The target is a type II toxin-antitoxin system RelE/ParE family toxin.

Target sequence: MPRLIVTERAVEGLERCRRFLSRKAPEAARRAAQIISQQLLHLEKTPAIGRPVDGPPELRELVIPFGDSGYVALYLHDTNDDTVYVLAFRHQHEAGY

Starting antibody Fv, with each chain numbered sequentially: VH: QVQLVQSGAEVKKPGASVKVSCKASGYVNDPYYMHWVRQAPGQGLEWMGYIYFLMGIANYHQNFKDRVTMTRDTSISTAYMELSRLRSDDTAVYYCARGGASDEDGNALAPWGQGTTVTVSS VL: DIVMSQSPSSLSASVGDRVTITCKSSQSLLYSDDGDNLLAWYQQKPGKSPKLLIYWASTRESGVPDRFSGSGSGTDFTLTISSLQPEDFATYYCQQTNFKTTFGQGTKLEIK

Here is the predicted structure of the unmutated complex.
């Protein structure tokens, strides 16, 4: 079972996405946090669930729907050390990571 | 109502490690951040880092990054801070403090644990 | 790090006095979407852990007396105690509340 490692760049993305949730919608913010965490932790069980993207052959994106939008996690599964690395994280409406 | 209860005081020699625990009681299901803050005798508050409790993701202040490890055990609602290669100037009270998962509280810290005194002496 | 500077470092006052403590940050603490400021104030009594007083620069935490008020925006912030009570003699800290947070050095408020 692969281990999950979240890189510093991905942590910065998670913090940014949390910061921009409306303070007037705290219930939605708590639900988003739970759903994001659940989906990222699921990569330990199903590392191939995300869609392939351009670049190294193991590079994938996990799309996390939430309300009318969602989030995207850039990750890879390194089969040599059996580790899933979450490399970056963003809101779906951001231009990039 | 969340209360944070920390482990008891520690006396250590230079070069040793210390692991302080912080148990959250009352409410355990909401996502939250556990921060660690220390205070040397007669000094101010120094932020060490946080752990995002639900995922176990930690973010450390640069001054501690190579010596601190923050972990948690979700089954007992407990966060841990381990500081290695202790020096005499690590003598301080170490606090855990909870930050919420939303911005409704401006990322402020409440509640705080009662503090754990760590004394490093030769 | 965002540096937080408090003044004064200490002051003496009498019960009933109006007291102000200032806090300056090395960067703006404005939260870009709402005009809110990422600043908190804490009270700490000797031998006790800090207690949250004010967040969002001006919002009182539940149970905090209304003699405590916070104000300011951007880089300049003030905690005001409108009429000191005996239980208010403590050390006060400001905090910038970005995820990589920092505290001011503290202001010790002593009885005169």

All structures and binding effects here are computed by a model rather than measured.

Heavy-chain I57 in CDR-H2 rests against target V6. How would you characterise the binding outcome of I57L?

Prediction: Greatly impaired binding, so the starting design remains the reference for comparison. The mutant cannot be placed reliably on the target. Leucine is about as large and hydrophobic as isoleucine, which suggests that side-chain shape matters beside this target strand.

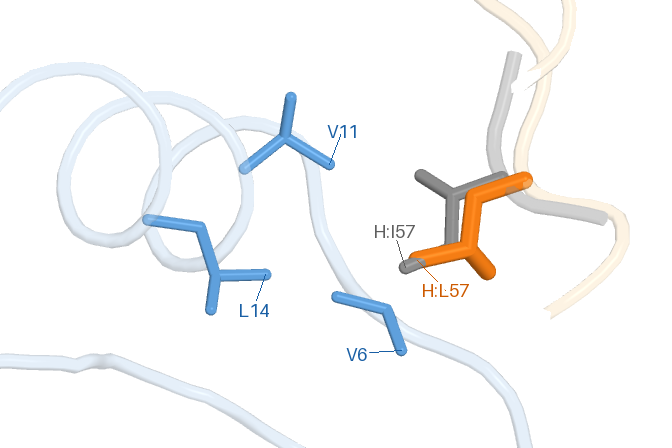
Heavy-chain I57L, with the old side chain in gray, the new one in orange and target V6, V11 and L14 in blue. The close-ups each come from a single predicted structure, whose polar contacts are dashed; a bond that most other predictions lack is treated as absent in the text.

Heavy-chain M55 lies against target S37, L40 and L41, while heavy-chain S102 touches target P26 and makes a backbone hydrogen bond to R18. After M55S+S102Y, how well does this antibody bind?

Prediction: Probably far less well than the reference, which stays. No dependable binding geometry emerges. Serine may leave the target's leucines uncovered, or tyrosine may crowd CDR-H3; the effects cannot be separated.

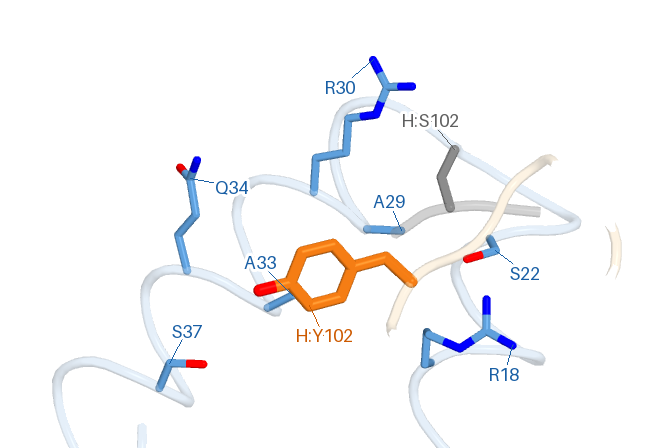
Heavy-chain S102Y, with target residues including R18, S22, A29 and R30.

Light-chain D34 in CDR-L1 has no consistent contact with the target. What's the verdict on D34N?

Prediction: Unfavourable, with weaker binding, and the reference is kept. The antibody's placement becomes uncertain. Losing a negative charge could lessen attraction to this arginine-rich surface, but direct contacts do not explain the result.

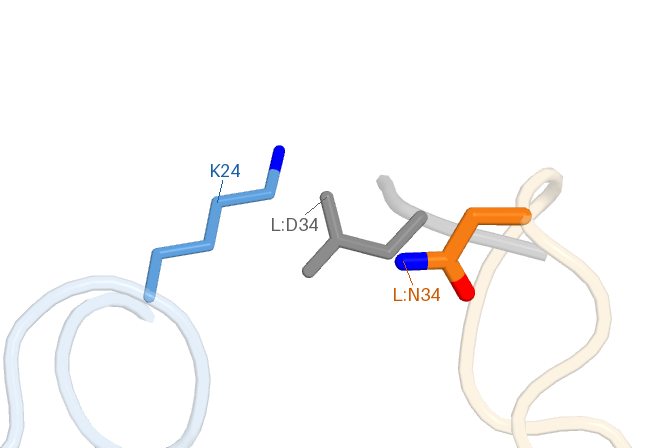
Light-chain D34N, shown with target K24.

Heavy-chain Y50 hydrogen-bonds to target E15, and the backbone of heavy-chain A101 to target R18. If we swap in Y50F+A101D, does the antibody hold onto the target any differently?

Prediction: Yes, it loses much of its hold, and the reference stands. The modelled complex is too uncertain to interpret. Phenylalanine lacks the hydroxyl that bonded to target E15, a plausible cost, although aspartate could also disturb CDR-H3.

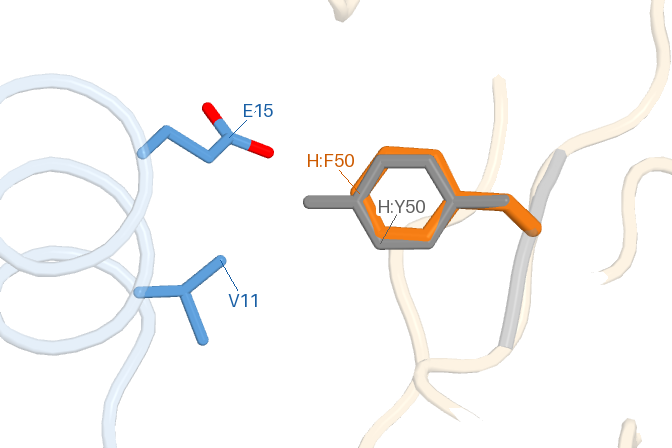
Heavy-chain Y50F laid onto the reference pose, with target V11 and E15.

Heavy-chain D30 touches target R30. Light-chain Y31 lies along target R19 and hydrogen-bonds to its backbone. How would you characterise the outcome of heavy-chain D30T + light-chain Y31D?

Prediction: Severely impaired binding, and neither mutation is kept. No reliable pose is found. Removing an acid near target R30 or the ring beside R19 might each cost support that the starting design needs.

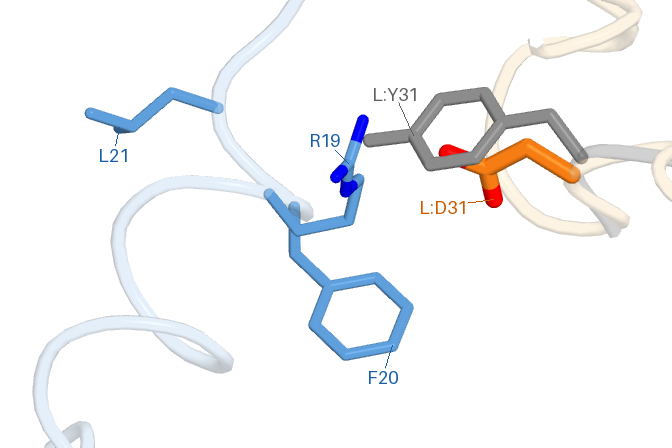
Light-chain Y31D laid onto the reference pose, with target R19, F20 and L21.

Heavy-chain N29 only grazes target Q34, whereas light-chain F99 in CDR-L3 sits against target E15, R18 and R19. After heavy-chain N29Y + light-chain F99I, how well does the design bind?

Prediction: Probably much less well, leaving the reference in place. Its position on the target is unresolved. Isoleucine may cover the helix less well than phenylalanine, but the added bulk in CDR-H1 could also be responsible.

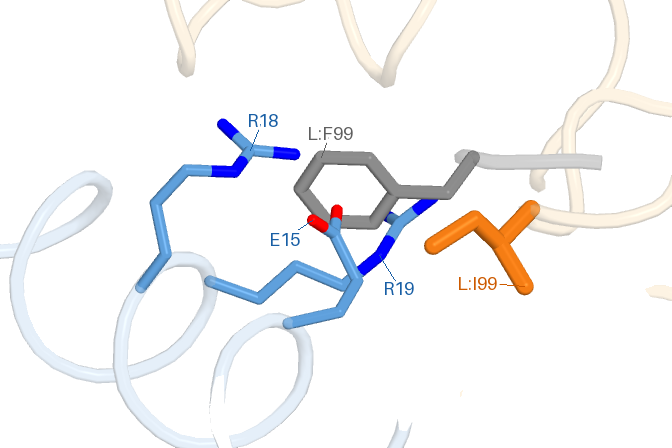
Light-chain F99I, with target E15, R18 and R19.

Heavy-chain S102 contacts target R18 and P26, and light-chain Y31 engages target R19. What's the verdict on heavy-chain S102T + light-chain Y31D?

Prediction: Unfavourable, with weaker binding; the reference is unchanged. The threonine just brushes target R30, and the aspartate finds no lasting partner. Target R18 loses its salt bridge to heavy-chain D103 and its contact with light-chain F99. A looser grip on target R18 and R19 is a likely cause.

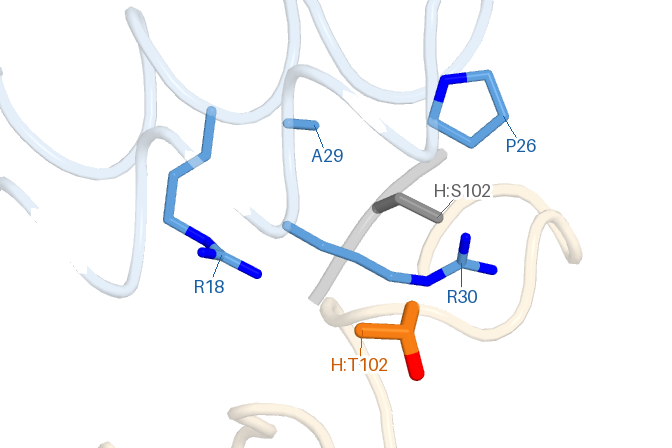
Heavy-chain S102T, with target R18, P26, A29 and R30.

Heavy-chain N107 in CDR-H3 hydrogen-bonds to target R18. If we swap in N107D, does the antibody hold on any differently?

Prediction: Yes, it holds on better, and this design becomes the reference. The aspartate forms salt bridges with target R18 and R19. It adds a negative charge with almost no change in size, which probably suits these neighbouring arginines. Elsewhere, heavy-chain Y33 replaces N59 as a hydrogen-bond partner of target E15, and heavy-chain Y52 loses its bond to target S37.

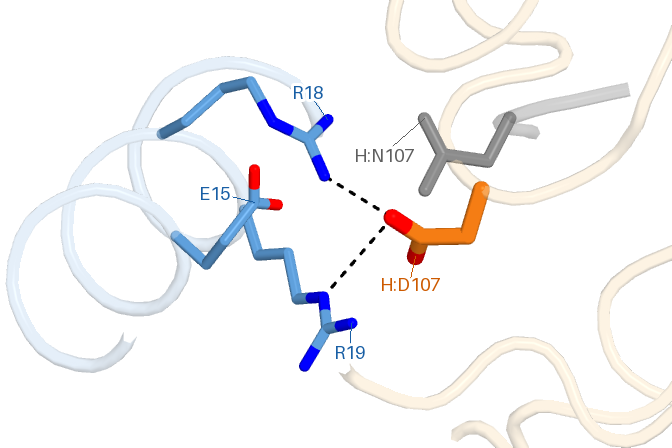
Heavy-chain N107D, with target E15, R18 and R19.

In the new reference, heavy-chain G100 skims target R18 and light-chain D34 rests against target R23. How would you characterise the outcome of heavy-chain G100D + light-chain D34W?

Prediction: Essentially unchanged binding, so the reference stays. The new aspartate still only skims target R18. The tryptophan contacts target F20, R23 and K24 and hydrogen-bonds to the F20 backbone. These added contacts bring no clear net benefit, perhaps because the pair also carries costs in desolvation or loop strain.

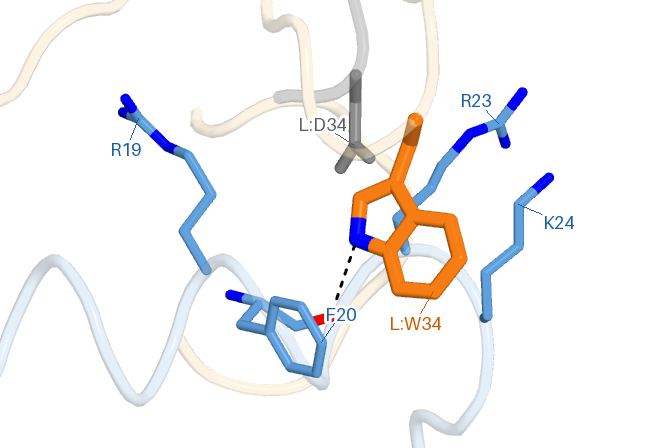
Light-chain D34W, with target R19, F20, R23 and K24.

Light-chain Y31 leans on target R19. After Y31K, how well does the antibody bind?

Prediction: Probably less well than the reference, which is retained. Lysine hardly reaches target R19, and light-chain D36 loses its packing against target R23, although light-chain D34 gains a salt bridge to target R19. A positive side chain is probably a poor match for this basic patch.

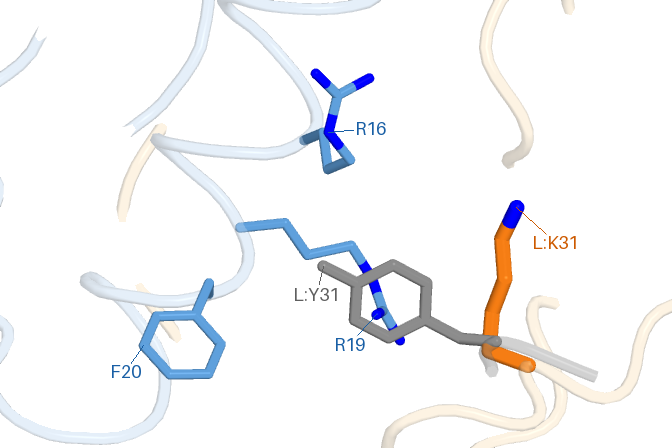
Light-chain Y31K, with target R16, R19 and F20.

Heavy-chain L54 touches target Q34 and S37, and light-chain F99 now lies against target E8 and E12. What's the verdict on heavy-chain L54D + light-chain F99L?

Prediction: Neutral. Binding is about the same, and the reference stands. The aspartate makes only glancing contact with target S37 and L41, while the new leucine meets target E15. Heavy-chain G100 gains a backbone hydrogen bond to target R18. Neither original side chain seems indispensable here, though opposing effects could cancel.

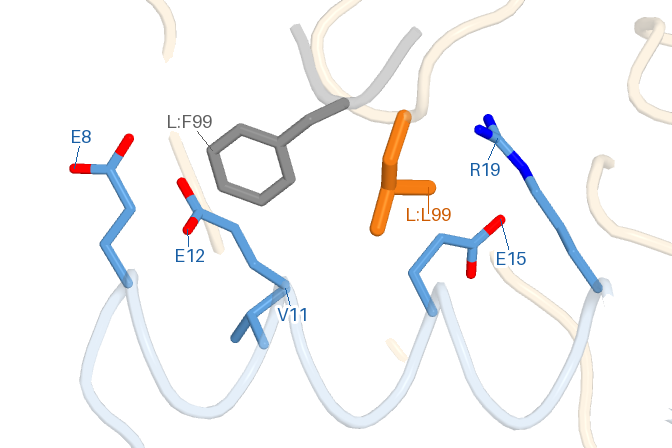
Light-chain F99L, with target E8, V11, E12, E15 and R19.

Light-chain D34 sits against target R23, and light-chain N98 in CDR-L3 grazes target R19. If we swap in D34N+N98G, does the antibody hold on any differently?

Prediction: Yes, it holds on better, and both mutations join heavy-chain N107D in the reference. The asparagine lightly touches target R23, and the glycine target E15 and R19. Heavy-chain L54 and N59 gain contacts with target A33 and V11, respectively. Glycine may let the interface settle differently, but it cannot take sole credit, since D34N was tested alone only in the starting design.

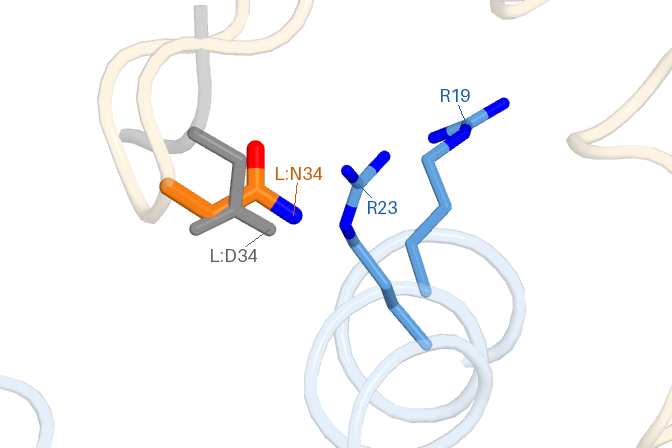
Light-chain D34N, with target R19 and R23.

Heavy-chain N29 brushes target Q34. Light-chain Y31 rests on target R19 and now hydrogen-bonds to the backbone of target R16. How would you characterise the outcome of heavy-chain N29F + light-chain Y31D?

Prediction: Improved binding, making this design the reference. The phenylalanine has only marginal contact with target R30, as does the aspartate with target R19. However, light-chain D33 and N34 now meet target F20, and N34 hydrogen-bonds to the target's R19 backbone. CDR-L1 may fit better, with an acid suiting the nearby arginines. Y31D featured in earlier designs predicted to bind less well, so its effect may depend on the surrounding mutations, or N29F may supply the gain.

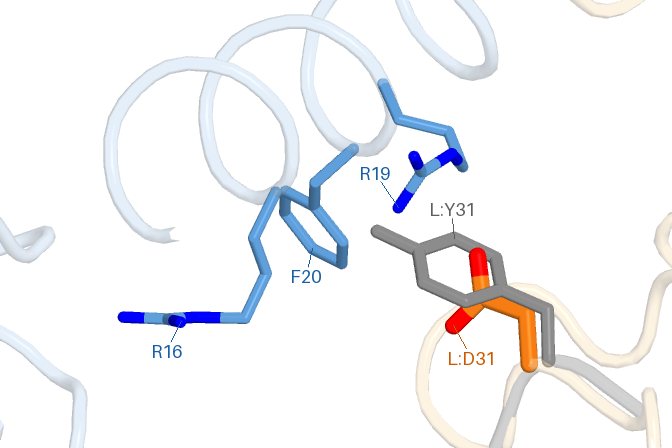
Light-chain Y31D, with target R16, R19 and F20.

Heavy-chain Y50 touches and hydrogen-bonds to target E15, while light-chain W56 in CDR-L2 lies against target R23. After heavy-chain Y50R + light-chain W56L, how well does the design bind?

Prediction: Probably far less well, and the reference is kept. The new arginine forms a salt bridge with target E15 but also sits close to the positive charge of target R18. Leucine scarcely reaches target R23. Repulsion, loss of the broad aromatic surface, or both probably outweigh the new bridge.

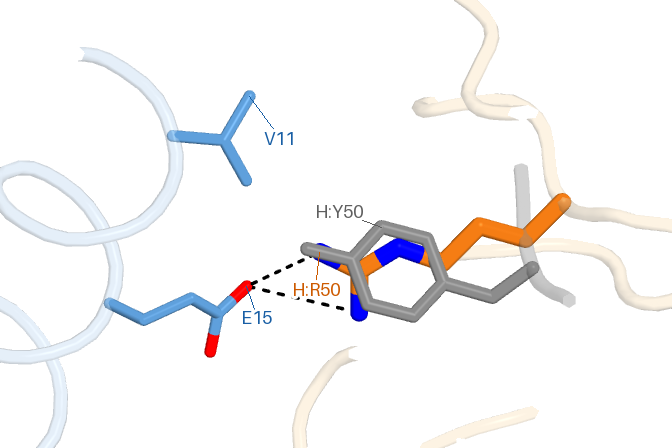
Heavy-chain Y50R, with target V11 and E15.

Heavy-chain D103 contacts target P26, and light-chain W56 supports target R23. What's the verdict on heavy-chain D103Y + light-chain W56Q?

Prediction: Strongly unfavourable, with much weaker binding; the reference stays. The antibody shifts on the target, with tyrosine against target A29 and R30 and glutamine lacking a stable partner. Losing the tryptophan is again a suspect, although replacing a small acid with a bulky ring could also drive the shift.

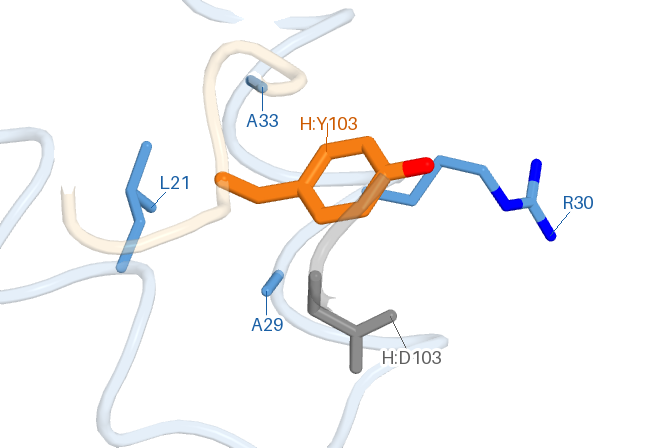
Heavy-chain D103Y, with the reference antibody laid onto the new pose and target L21, A29, R30 and A33 drawn.

Heavy-chain P31 sits against target R30 and A33, and heavy-chain L54 against target A33, Q34 and S37. If we swap in P31L+L54R, does the antibody hold on any differently?

Prediction: Yes, its hold weakens, and neither mutation is carried forward. The leucine contacts target A29 and R30, and the arginine target Q34 and S37, so neither retains the packing against A33. That loss, or extra positive charge facing a basic target, may contribute.

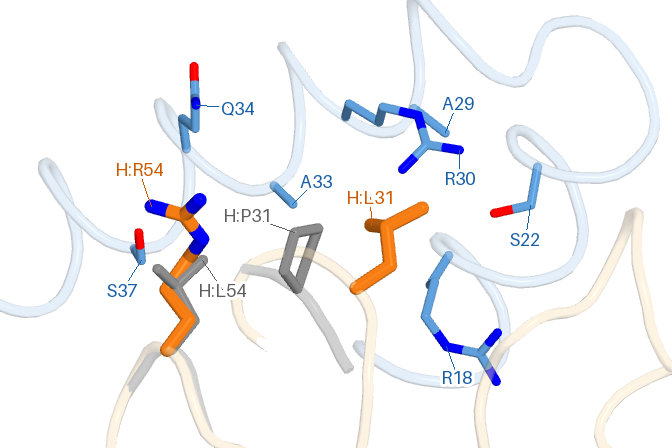
Heavy-chain P31L+L54R, with target residues including A29, R30, A33, Q34 and S37.

Heavy-chain P31 in CDR-H1 still touches target R30 and A33 in the reference. How would you characterise the outcome of P31Q?

Prediction: Roughly unchanged binding, and the reference stands. Glutamine lies against target R30 and hydrogen-bonds to its backbone, perhaps offsetting lost packing at target A33 and between heavy-chain M55 and target L41. Proline does not appear essential here.

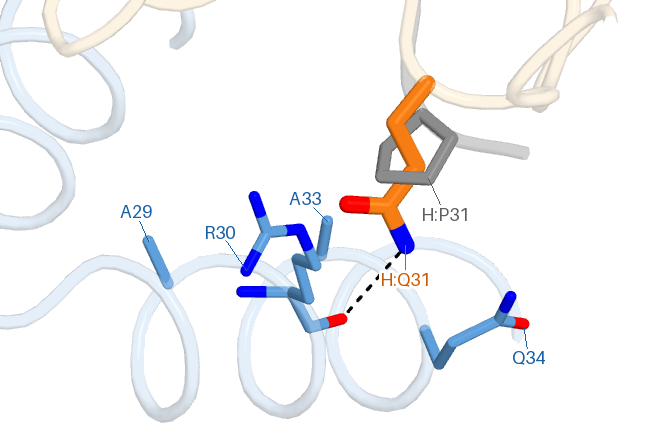
Heavy-chain P31Q, with target A29, R30, A33 and Q34.

The best design overall carries heavy-chain N29F+N107D and light-chain Y31D+D34N+N98G. It is predicted to bind far better than the starting antibody, and its interface is modelled with confidence.

Final sequence: VH: QVQLVQSGAEVKKPGASVKVSCKASGYVFDPYYMHWVRQAPGQGLEWMGYIYFLMGIANYHQNFKDRVTMTRDTSISTAYMELSRLRSDDTAVYYCARGGASDEDGDALAPWGQGTTVTVSS VL: DIVMSQSPSSLSASVGDRVTITCKSSQSLLDSDNGDNLLAWYQQKPGKSPKLLIYWASTRESGVPDRFSGSGSGTDFTLTISSLQPEDFATYYCQQTGFKTTFGQGTKLEIK

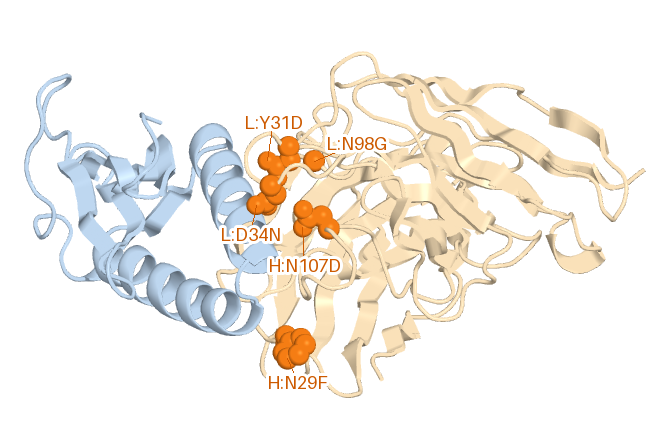
The whole final complex, with the target in pale blue, the antibody in pale orange and side chains that differ from the start as orange spheres.

Against this target, the predictions most clearly favor a small acid at heavy-chain position 107, paired with target R18 and R19; this is the only gain traced to a single mutation. Nearby, light-chain D36 and W56 offer target R23 a negative charge and an aromatic face, while light-chain D33 and N34 meet target F20. The target's acidic residues take different partners: heavy-chain Y50 gives target E15 an uncharged hydrogen bond, and light-chain K100 forms a salt bridge with target E8.

The predictions also favor keeping hydrophobic side chains in CDR-H2: heavy-chain I57 against target V6, where even leucine fares badly, and probably heavy-chain M55 against target L40 and L41. Heavy-chain positions 31 and 54 and light-chain position 99 tolerate some substitutions. Light-chain D34N+N98G, and heavy-chain N29F + light-chain Y31D, are supported only as pairs in the designs where they were made.

The predictions argue against adding positive charge near the target's arginines and, less certainly because the mutations came in pairs, against replacing heavy-chain Y50 or light-chain W56. Extra contacts alone do not ensure better predicted binding, so each side chain should be judged by how its charge and shape suit all its neighbours.